# Antibody Fv design against a Tateyamaria omphalii Lrp/AsnC ligand binding domain-containing protein

Target sequence: MTTCVFIQIRCRPGSTYKVAEEIALREIHSELYSTSGDYDLLTKVYIPEGQDVGKYINDELLDIEGIERSLTTMTFKVF

Starting Fv, with heavy chain (HC) and light chain (LC) each numbered sequentially: VH: EVKLQESGGGLVQPGGSLKLSCATSGFLVEDANMYWVRQTPEKRLEWVAYILDTWGYIYYPDTVKGRFTISRDNAKNTLYLQMSRLKSEDTAMYYCARFIFKTNEDYWGQGTTVTVSS VL: DIVLTQSPSSLSASLGDTITITCHASQNVNFRLSWYQQKPGNIPKLLIYKASTLQTGVPSRFSGSGSGTGFTLTISSLQPEDIATYYCQQSRQTPRTFGGGTKLEIK

Folding the sequences together gives this model.
């Protein structure tokens, strides 16, 4: 069973759409949104079964140029 | 089975136009990131255009921006490349492709040749 | 754009040899470097992704190594079917780019 996480991403000024393009090219996300507030993007990601959540996100997402910080929200139950 | 088949290439004079087609099967073109890649007579591989399923984002390198248009017809499951104001340096074999990040699978068509010459 | 410089541009070797091809990136691409094989008259075929991971069905005599800006494709026990042009390709950054290719011939 895959793990679902939500990741809020803060981008360097002027780089949000470039970051979004790379996320879409990598096909990491199941959903991707621009957002207001302290973060610029919100993405829903399914982590493959057997993968370390933190390592997967670090390896597959966080090396994208333009990301300043991220916040991962783990999920437990779907209602 | 995933299949891609290009058509529409040919000989055209400088300044001319061509429209390439890529018929696809085994997946829905509307659900995929789709790409055009060309190979020059010198055997260099170059990205020409892509269209992302996420929000329909379209990219062109500067060498073709404003002259080429990528599009798709979801009902016909077909990808297109409209080429205008063709130059001799556009001479190449043109491939349509689907690259899948999650499985590291890439699918290429057989290619269609475009020759721009007087 | 990230420029990939392959070396050598062409190479002639004997069956059974071990050969290496290098790819230098103008900027850090981390591990996001792939190797493609294009046999004469055929489409490009993915051999290696993420610098060192073999694609399904690729013989183990192919191996990849490197990270950052320096990468190597190694083919051991060279076979006749390995006659091809080999390309590296980076996927760290838009636009994705290809190396100039290395043509491998058998003596």
């Amino acid at each position: 069973m895959t793990t679902c996480v939500f990741i809020q991403i803060r981008c360097r000024p002027g780089s949000t759409y470039k970051v979004a393009e790379e996320i879409a090219l990598r096909e990491i996300h199941s959903e991707l949104y621009s957002t207001s507030g302290d973060y610029d993007l919100l993405t829903k990601v399914y982590i493959p079964e057997g993968q370390d959540v933190g390592k997967y996100i670090n390896d597959e997402l966080l090396d994208i140029e333009g990301i300043e910080r991220s916040l991962t929200t783990m999920t437990f139950k779907v209602f | 089975e995933v299949k891609l088949q290009e058509s529409g290439g040919g000989l055209v004079q400088p300044g001319g136009s061509l429209k390439l087609s890529c018929a696809t099967s085994g997946f829905l073109v509307e659900d995929a990131n789709m790409y055009w890649v060309r190979q020059t007579p010198e055997k260099r591989l170059e990205w020409v255009a892509y269209i992302l399923d996420t929000w329909g984002y379209i990219y062109y390198p500067d060498t073709v921006k404003g002259r080429f248009t990528i599009s798709r017809d979801n009902a016909k499951n077909t990808l297109y490349l409209q080429m205008s104001r063709l130059k001799s340096e556009d001479t190449a074999m043109y491939y349509c492709a689907r690259f899948i990040f999650k499985t590291n699978e890439d699918y290429w068509g057989q290619g269609t040749t475009v020759t721009v010459s007087s | 754009d990230i420029v990939l410089t392959q070396s050598p541009s062409s190479l002639s070797a004997s069956l059974g040899d071990t050969i290496t091809i290098t790819c230098h990136a103008s900027q850090n691409v981390n591990f996001r470097l792939s190797w493609y094989q294009q046999k004469p008259g055929n489409i490009p075929k993915l051999l290696i992704y993420k610098a060192s991971t073999l694609q399904t069905g690729v013989p183990s005599r192919f191996s990849g190594s490197g990270s950052g800006t320096g990468f190597t494709l190694t083919i051991s026990s060279l076979q006749p079917e390995d006659i091809a042009t080999y390309y590296c390709q980076q996927s760290r950054q838009t636009p994705r780019t290809f190396g100039g290719g290395t043509k491998l011939e058998i003596k």

Nothing here has been tested at the bench, so all structures and binding outcomes are computed predictions.

Step 1. HC asparagine 33 to leucine, HC lysine 102 to leucine, LC arginine 32 to glutamate and LC arginine 96 to histidine are together strongly disfavored by the calculation. No reliable pose emerges. In the starting design, which remains the template, LC Arg32 (CDR-L1) forms salt bridges with target Glu60 and Asp63, and LC Arg96 (CDR-L3) with target Glu22. Removing both positive charges and facing acids with an acid plausibly explains much of the loss.

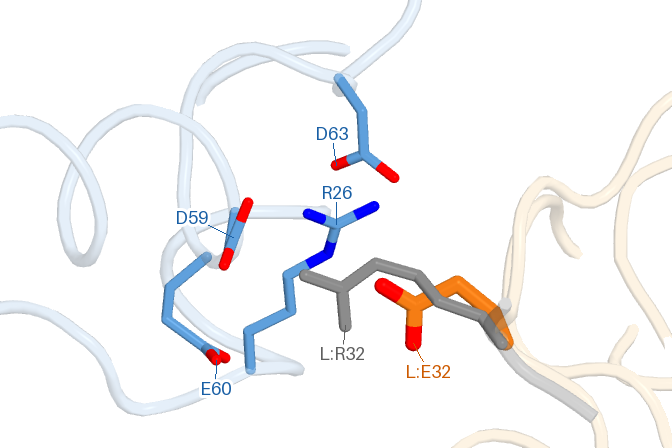
LC arginine 32 to glutamate, overlaid on the template's pose by target Arg26, Asp59, Glu60 and Asp63, with the old side chain gray, the new orange and target residues blue. The close-ups each come from a single predicted structure, whose polar contacts are dashed; the text counts only contacts that most of the models share.

Step 2. With HC tyrosine 35 to arginine and HC phenylalanine 101 to tyrosine, binding is less likely, by the model. HC Arg35 (CDR-H1) trades packing on target Leu25 for a salt bridge with Glu27. HC Tyr101 (CDR-H3) reaches along target residues 27 to 30 but loses its backbone hydrogen bond to Glu27. HC Tyr50 also leaves target Leu25, so the new contacts may not repay uncovering that hydrophobic side chain.

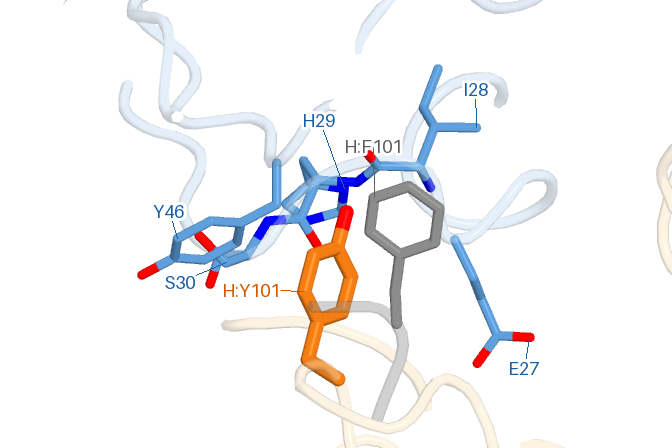
HC phenylalanine 101 to tyrosine, with the old binder overlaid on the new pose, by target Glu27, Ile28, His29 and Ser30.

Step 3. The calculation disfavors the combination of HC tyrosine 57 to phenylalanine, HC tyrosine 59 to isoleucine, HC phenylalanine 101 to tyrosine and LC arginine 96 to asparagine. Lacking a hydroxyl, HC Phe57 (CDR-H2) cannot hydrogen bond to target Glu21, and HC Tyr50 loses its bond there too. LC Asn96 gives up the bridge to target Glu22. Added packing from all three HC changes apparently cannot compensate two acids for their lost partners.

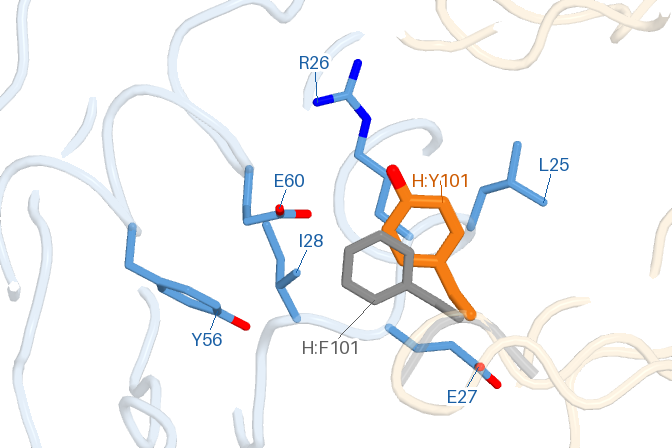
HC phenylalanine 101 to tyrosine, near target Leu25, Arg26, Glu27 and Ile28.

Step 4. LC asparagine 30 to histidine plus LC arginine 32 to tyrosine makes the Fv far less likely to bind, by the model. The complex cannot be placed with confidence. Both original CDR-L1 residues engage target Asp63, by a hydrogen bond and a salt bridge respectively, and the mostly neutral rings replacing them probably suit this acidic patch poorly.

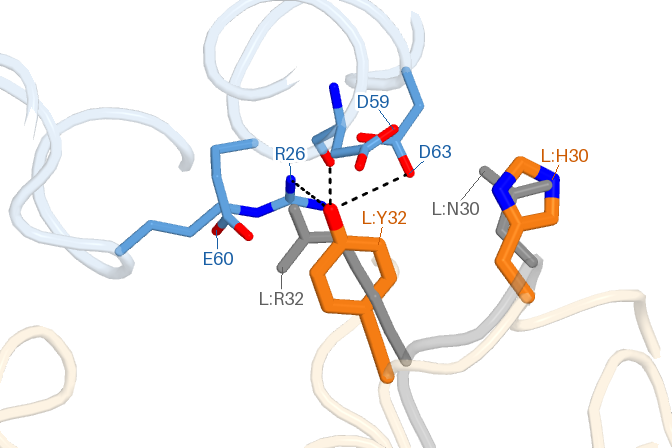
LC arginine 32 to tyrosine and asparagine 30 to histidine, by target Arg26, Asp59, Glu60 and Asp63.

Step 5. LC arginine 32 to aspartate and LC arginine 96 to valine are heavily disfavored by the calculation. Again there is no dependable pose. The arginines' salt bridges to target Glu22, Glu60 and Asp63 become impossible, which seems to outweigh any relief from their closeness to the positive target Arg26.

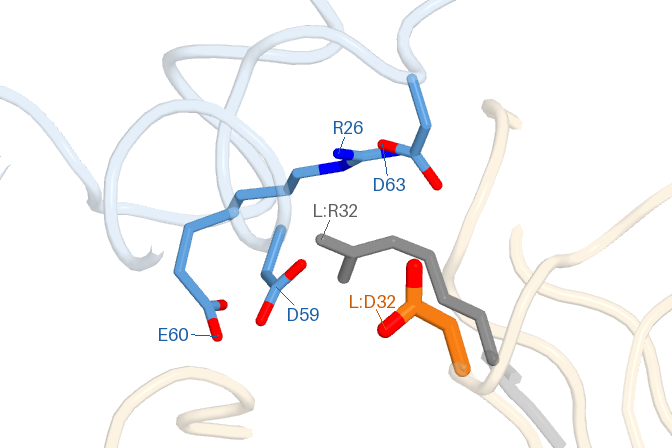
LC arginine 32 to aspartate, overlaid on the template's pose by target Arg26, Asp59, Glu60 and Asp63.

Step 6. Changing HC asparagine 33 to tyrosine and HC phenylalanine 101 to aspartate leaves binding much less likely, by the model. HC Tyr33 (CDR-H1) rests on target Leu25 instead of hydrogen bonding to the Ala24 backbone. HC Asp101 lies against target Arg26 and loses the backbone bond to Glu27, while HC Thr54 lets go of target Ala24 and His29. Packing seems a poor substitute for these precisely aimed bonds.

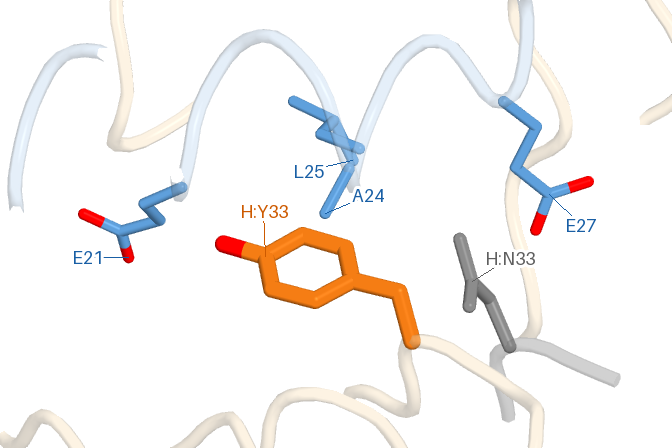
HC asparagine 33 to tyrosine, beside target Glu21, Ala24, Leu25 and Glu27.

Step 7. HC isoleucine 100 to arginine and LC threonine 94 to serine are favored by the calculation, and the variant becomes the template. Where isoleucine only grazes target Glu27, HC Arg100 (CDR-H3) forms a salt bridge. The smaller LC Ser94 (CDR-L3) leaves target Leu25 but hydrogen bonds to Glu21 and, through backbone, to Lys18 and Glu22. Both changes offer polar partners to charged residues, and either could account for the gain.

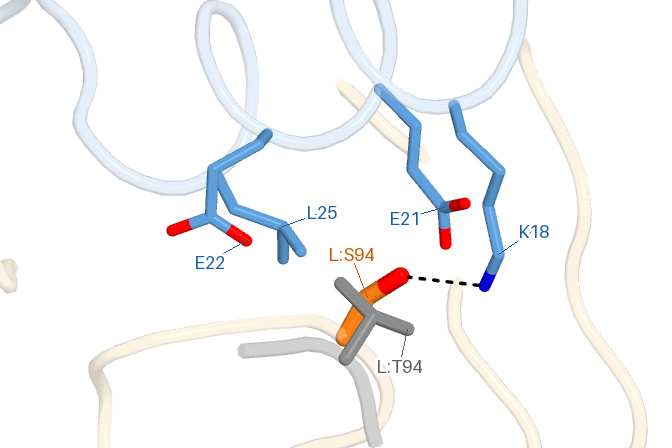
LC threonine 94 to serine, among target Lys18, Glu21, Glu22 and Leu25.

Step 8. HC tyrosine 50 to phenylalanine, HC arginine 100 to isoleucine, LC serine 91 to asparagine and LC arginine 96 to isoleucine give an Fv less likely to bind, by the model. HC Phe50 (CDR-H2) loses the hydrogen bond to target Glu21 and the packing on Leu25. The isoleucines forfeit the bridges to target Glu27 and Glu22, and LC Asn91 makes no lasting contact. Nonpolar side chains appear ill matched to these three glutamates.

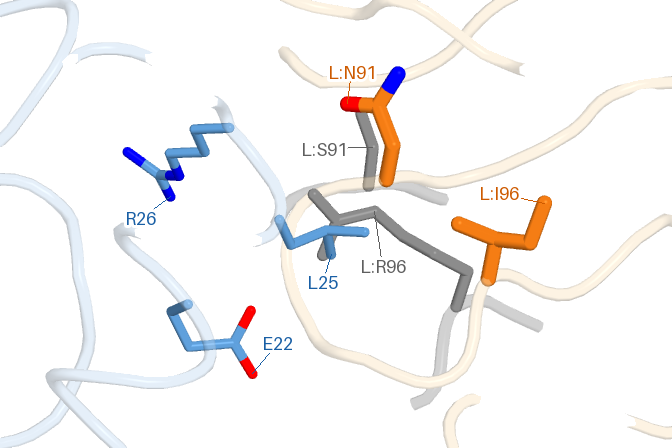
LC arginine 96 to isoleucine and serine 91 to asparagine, near target Glu22, Leu25 and Arg26.

Step 9. HC asparagine 33 to valine, HC tyrosine 57 to histidine, LC arginine 32 to lysine and LC glutamine 93 to histidine are sharply disfavored by the calculation. LC Lys32 still bridges to target Glu60 but loses Asp63, hinting that arginine's broad tip matters as well as its charge. HC Val33 cannot make the bond to the target Ala24 backbone. HC His57 keeps a hydrogen bond to target Glu21, and LC His93 has no steady contact.

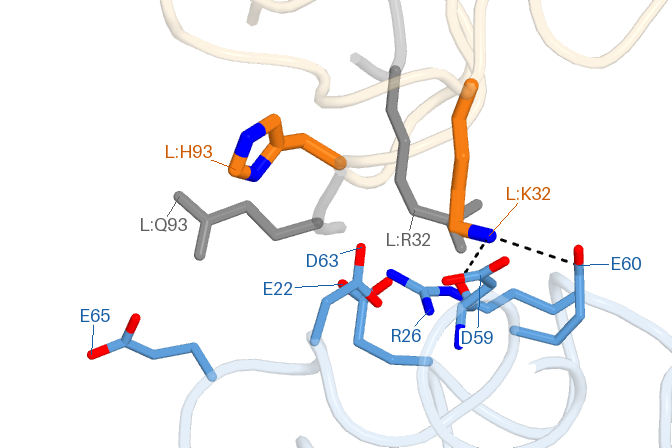
LC arginine 32 to lysine and glutamine 93 to histidine, by target Glu22, Arg26, Asp59, Glu60, Asp63 and Glu65.

Step 10. LC arginine 92 to lysine with LC arginine 96 to tyrosine is more likely to bind, by the model, and becomes the template. In CDR-L3, Lys92 keeps backbone-mediated bonds to target Arg26 and Asp63 but gives up salt bridges to Asp63 and Glu65. LC Tyr96 replaces the bridge to target Glu22 with a hydrogen bond and packs on Glu22 and Leu25. Neither position now holds a positive charge close to target Arg26, so the pair may ease repulsion while keeping Glu22 partnered.

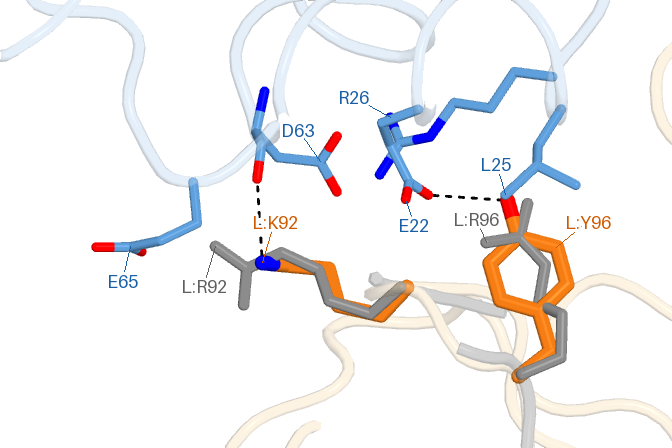
LC arginine 92 to lysine and arginine 96 to tyrosine, by target Glu22, Leu25, Arg26, Asp63 and Glu65.

Step 11. The calculation strongly disfavors HC lysine 102 to glutamate together with LC lysine 50 to asparagine. HC Glu102 (CDR-H3) sits against the like-charged target Glu27 without the former backbone bond, and the neighboring HC Arg100 bridge disappears. LC Asn50 (CDR-L2) loses the salt bridge to target Glu60. Both changes remove positive charge beside acids, the likely cost.

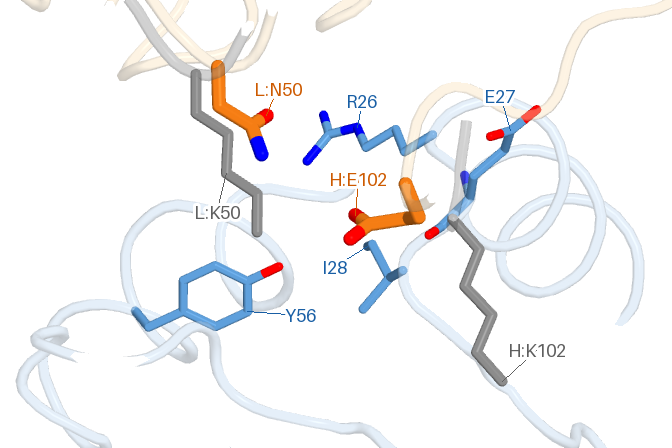
HC lysine 102 to glutamate and LC lysine 50 to asparagine, with the old binder overlaid on the new pose, by target Arg26, Glu27, Ile28 and Tyr56.

Step 12. After HC tryptophan 55 to alanine and LC serine 94 to aspartate, the Fv is far less likely to bind, by the model. The tryptophan (CDR-H2) covers target Ala20, Glu21 and Ala24 on a helix face that alanine is too short to reach. LC Asp94 gains a salt bridge with target Lys18 but lies close to Glu21 and Glu22, whose repulsion probably offsets it.

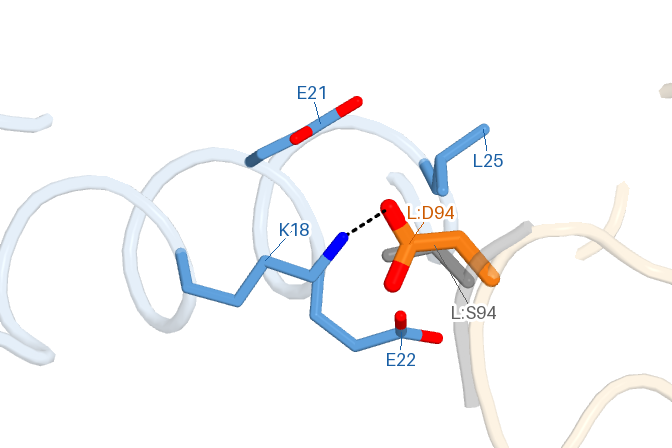
LC serine 94 to aspartate, among target Lys18, Glu21, Glu22 and Leu25.

Step 13. HC threonine 54 to aspartate, HC glycine 56 to aspartate, LC valine 29 to isoleucine and LC glutamine 93 to serine are favored by the calculation and carried into the template. HC Asp54 (CDR-H2) packs on target His29 and hydrogen bonds to it, a bond previously supplied by HC Asp53. The other three changes make little or no contact. Elsewhere, framework HC Trp47 reaches target Leu25 and LC Phe31 reaches Asp59, while LC Arg32 loses its Glu60 bridge. The contacts do not single out a cause.

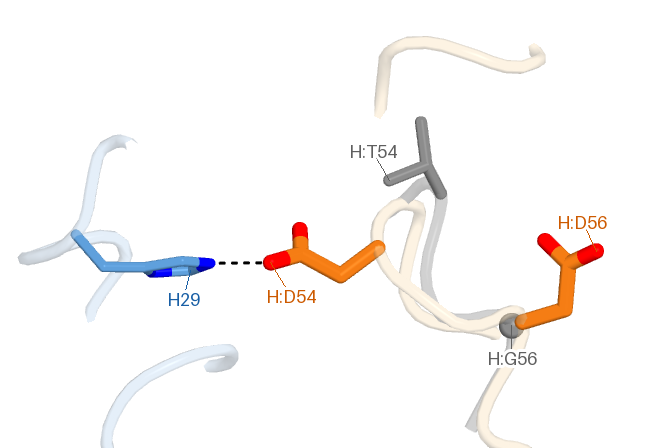
HC threonine 54 to aspartate and glycine 56 to aspartate, with target His29.

Step 14. HC tyrosine 50 to isoleucine, HC tryptophan 55 to arginine, HC arginine 100 to histidine and HC lysine 102 to arginine make binding much less likely, by the model. HC Ile50 retains target Leu25 but cannot bond to Glu21, and HC Arg55 abandons the helix face. HC His100 and Arg102 hydrogen bond to target Glu27, though the salt bridge is gone. Losing the two aromatic rings plausibly weighs heavily, since HC Tyr35 and Trp47 also slip off target Leu25.

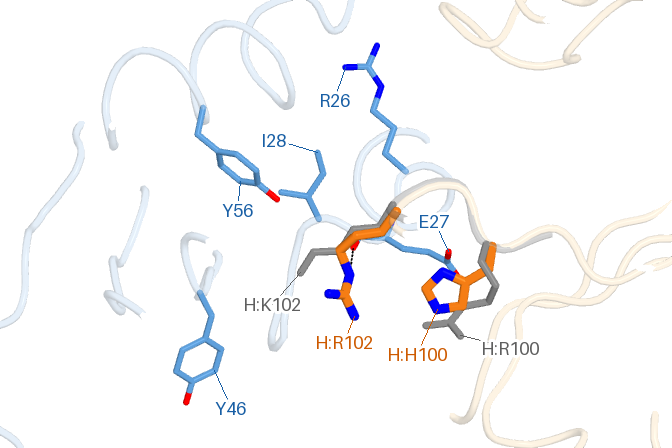
HC lysine 102 to arginine and arginine 100 to histidine, near target Arg26, Glu27 and Ile28.

Step 15. HC asparagine 33 to tyrosine paired with HC phenylalanine 101 to leucine is disfavored by the calculation. This time HC Tyr33 keeps the bond to the target Ala24 backbone. HC Leu101, however, leans on target Arg26 and loses the backbone bond to Glu27. Packing also falls away at target Glu21, Leu25 and His29, suggesting a slightly displaced heavy chain.

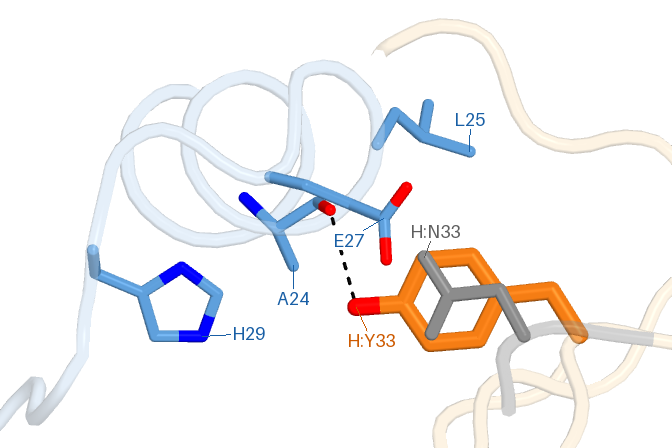
HC asparagine 33 to tyrosine, beside target Ala24, Leu25, Glu27 and His29.

Step 16. With HC leucine 52 to lysine and LC serine 94 to tyrosine, the design is far less likely to bind, by the model. No trustworthy pose is found. HC Leu52 (CDR-H2) normally packs on target Glu21 and Leu25, and LC Ser94 bonds closely to target Lys18, Glu21 and Glu22. A charge against the leucine, or a bulky ring in the serine's place, could disrupt the fit.

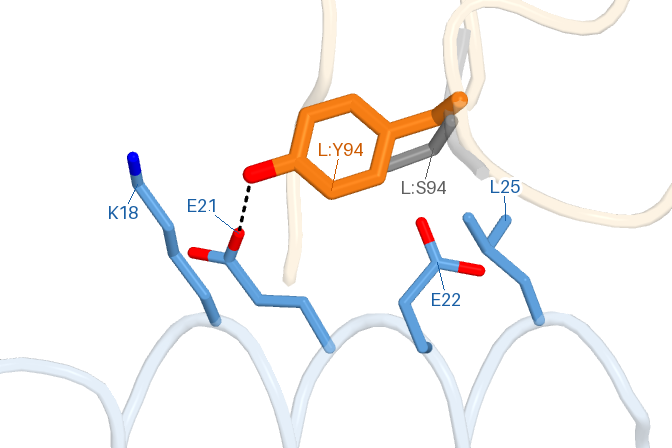
LC serine 94 to tyrosine, by target Lys18, Glu21, Glu22 and Leu25.

Step 17. HC tyrosine 50 to asparagine, HC aspartate 54 to glutamate, HC lysine 102 to tryptophan and LC phenylalanine 31 to glutamate are strongly disfavored by the calculation. The short HC Asn50 loses target Glu21 and only brushes Leu25. HC Glu54 touches target His29 without a hydrogen bond, HC Trp102 leaves target Glu27, and LC Glu31 (CDR-L1) leaves target Asp59, perhaps repelled. Each change sheds a contact, so the cost may be shared.

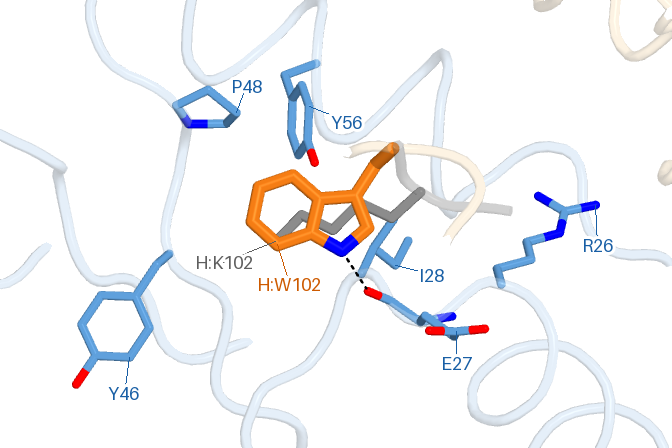
HC lysine 102 to tryptophan, near target Arg26, Glu27, Ile28 and Tyr56.

Step 18. HC tyrosine 50 to tryptophan and LC serine 93 to methionine leave the Fv less likely to bind, by the model. HC Trp50 preserves both the bond to target Glu21 and the packing on Leu25, and LC Met93 (CDR-L3) adds packing on target Glu65. Yet HC Trp47 loses target Leu25 and HC Tyr57 its bond to Glu21, possibly because the larger ring crowds its neighbors.

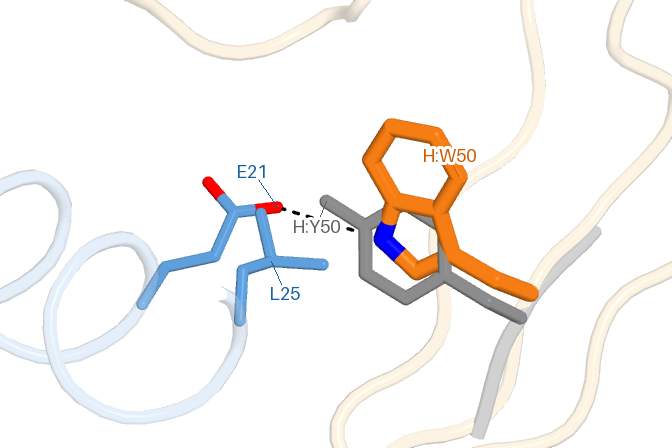
HC tyrosine 50 to tryptophan, against target Glu21 and Leu25.

The best design is the step 13 template, which combines the changes of steps 7, 10 and 13. It has a confident predicted interface and is far more likely to bind than the start, by the model.

Final Fv: VH: EVKLQESGGGLVQPGGSLKLSCATSGFLVEDANMYWVRQTPEKRLEWVAYILDDWDYIYYPDTVKGRFTISRDNAKNTLYLQMSRLKSEDTAMYYCARFRFKTNEDYWGQGTTVTVSS VL: DIVLTQSPSSLSASLGDTITITCHASQNINFRLSWYQQKPGNIPKLLIYKASTLQTGVPSRFSGSGSGTGFTLTISSLQPEDIATYYCQQSKSSPYTFGGGTKLEIK

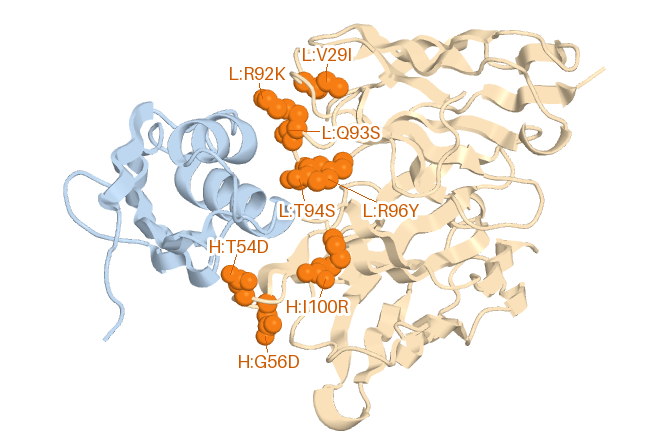
The whole final complex, with the target pale blue, the binder pale orange and side chains that differ from the start as orange spheres.

Because changes come in groups, the preferences of single positions are inferred. The predictions favor a hydrophobic, largely aromatic cover for target Leu25, built from HC Tyr35, Trp47, Tyr50 and Leu52 and LC Tyr96, with HC Trp55 over target Ala20 and Ala24. The adjoining target Glu21 and Glu22 suit hydroxyl donors: HC Tyr50 and Tyr57, LC Tyr96 and a small serine at LC 94. HC Asn33 holds the target Ala24 backbone, and HC Asp54 pairs with target His29.

Positive side chains are favored at the acidic loop and helix end: HC Arg100 and Lys102 by target Glu27, alongside the backbone bond from HC Phe101, and LC Arg32 and Lys50 at target Asp63 and Glu60. At LC 92 and 96, near target Arg26, lysine and tyrosine are preferred to a pair of arginines. The predictions argue against placing acids opposite target acids, replacing LC Arg32 even with lysine, stripping hydrogen bond donors from the glutamates, and altering the size or polarity of the heavy chain residues around target Leu25.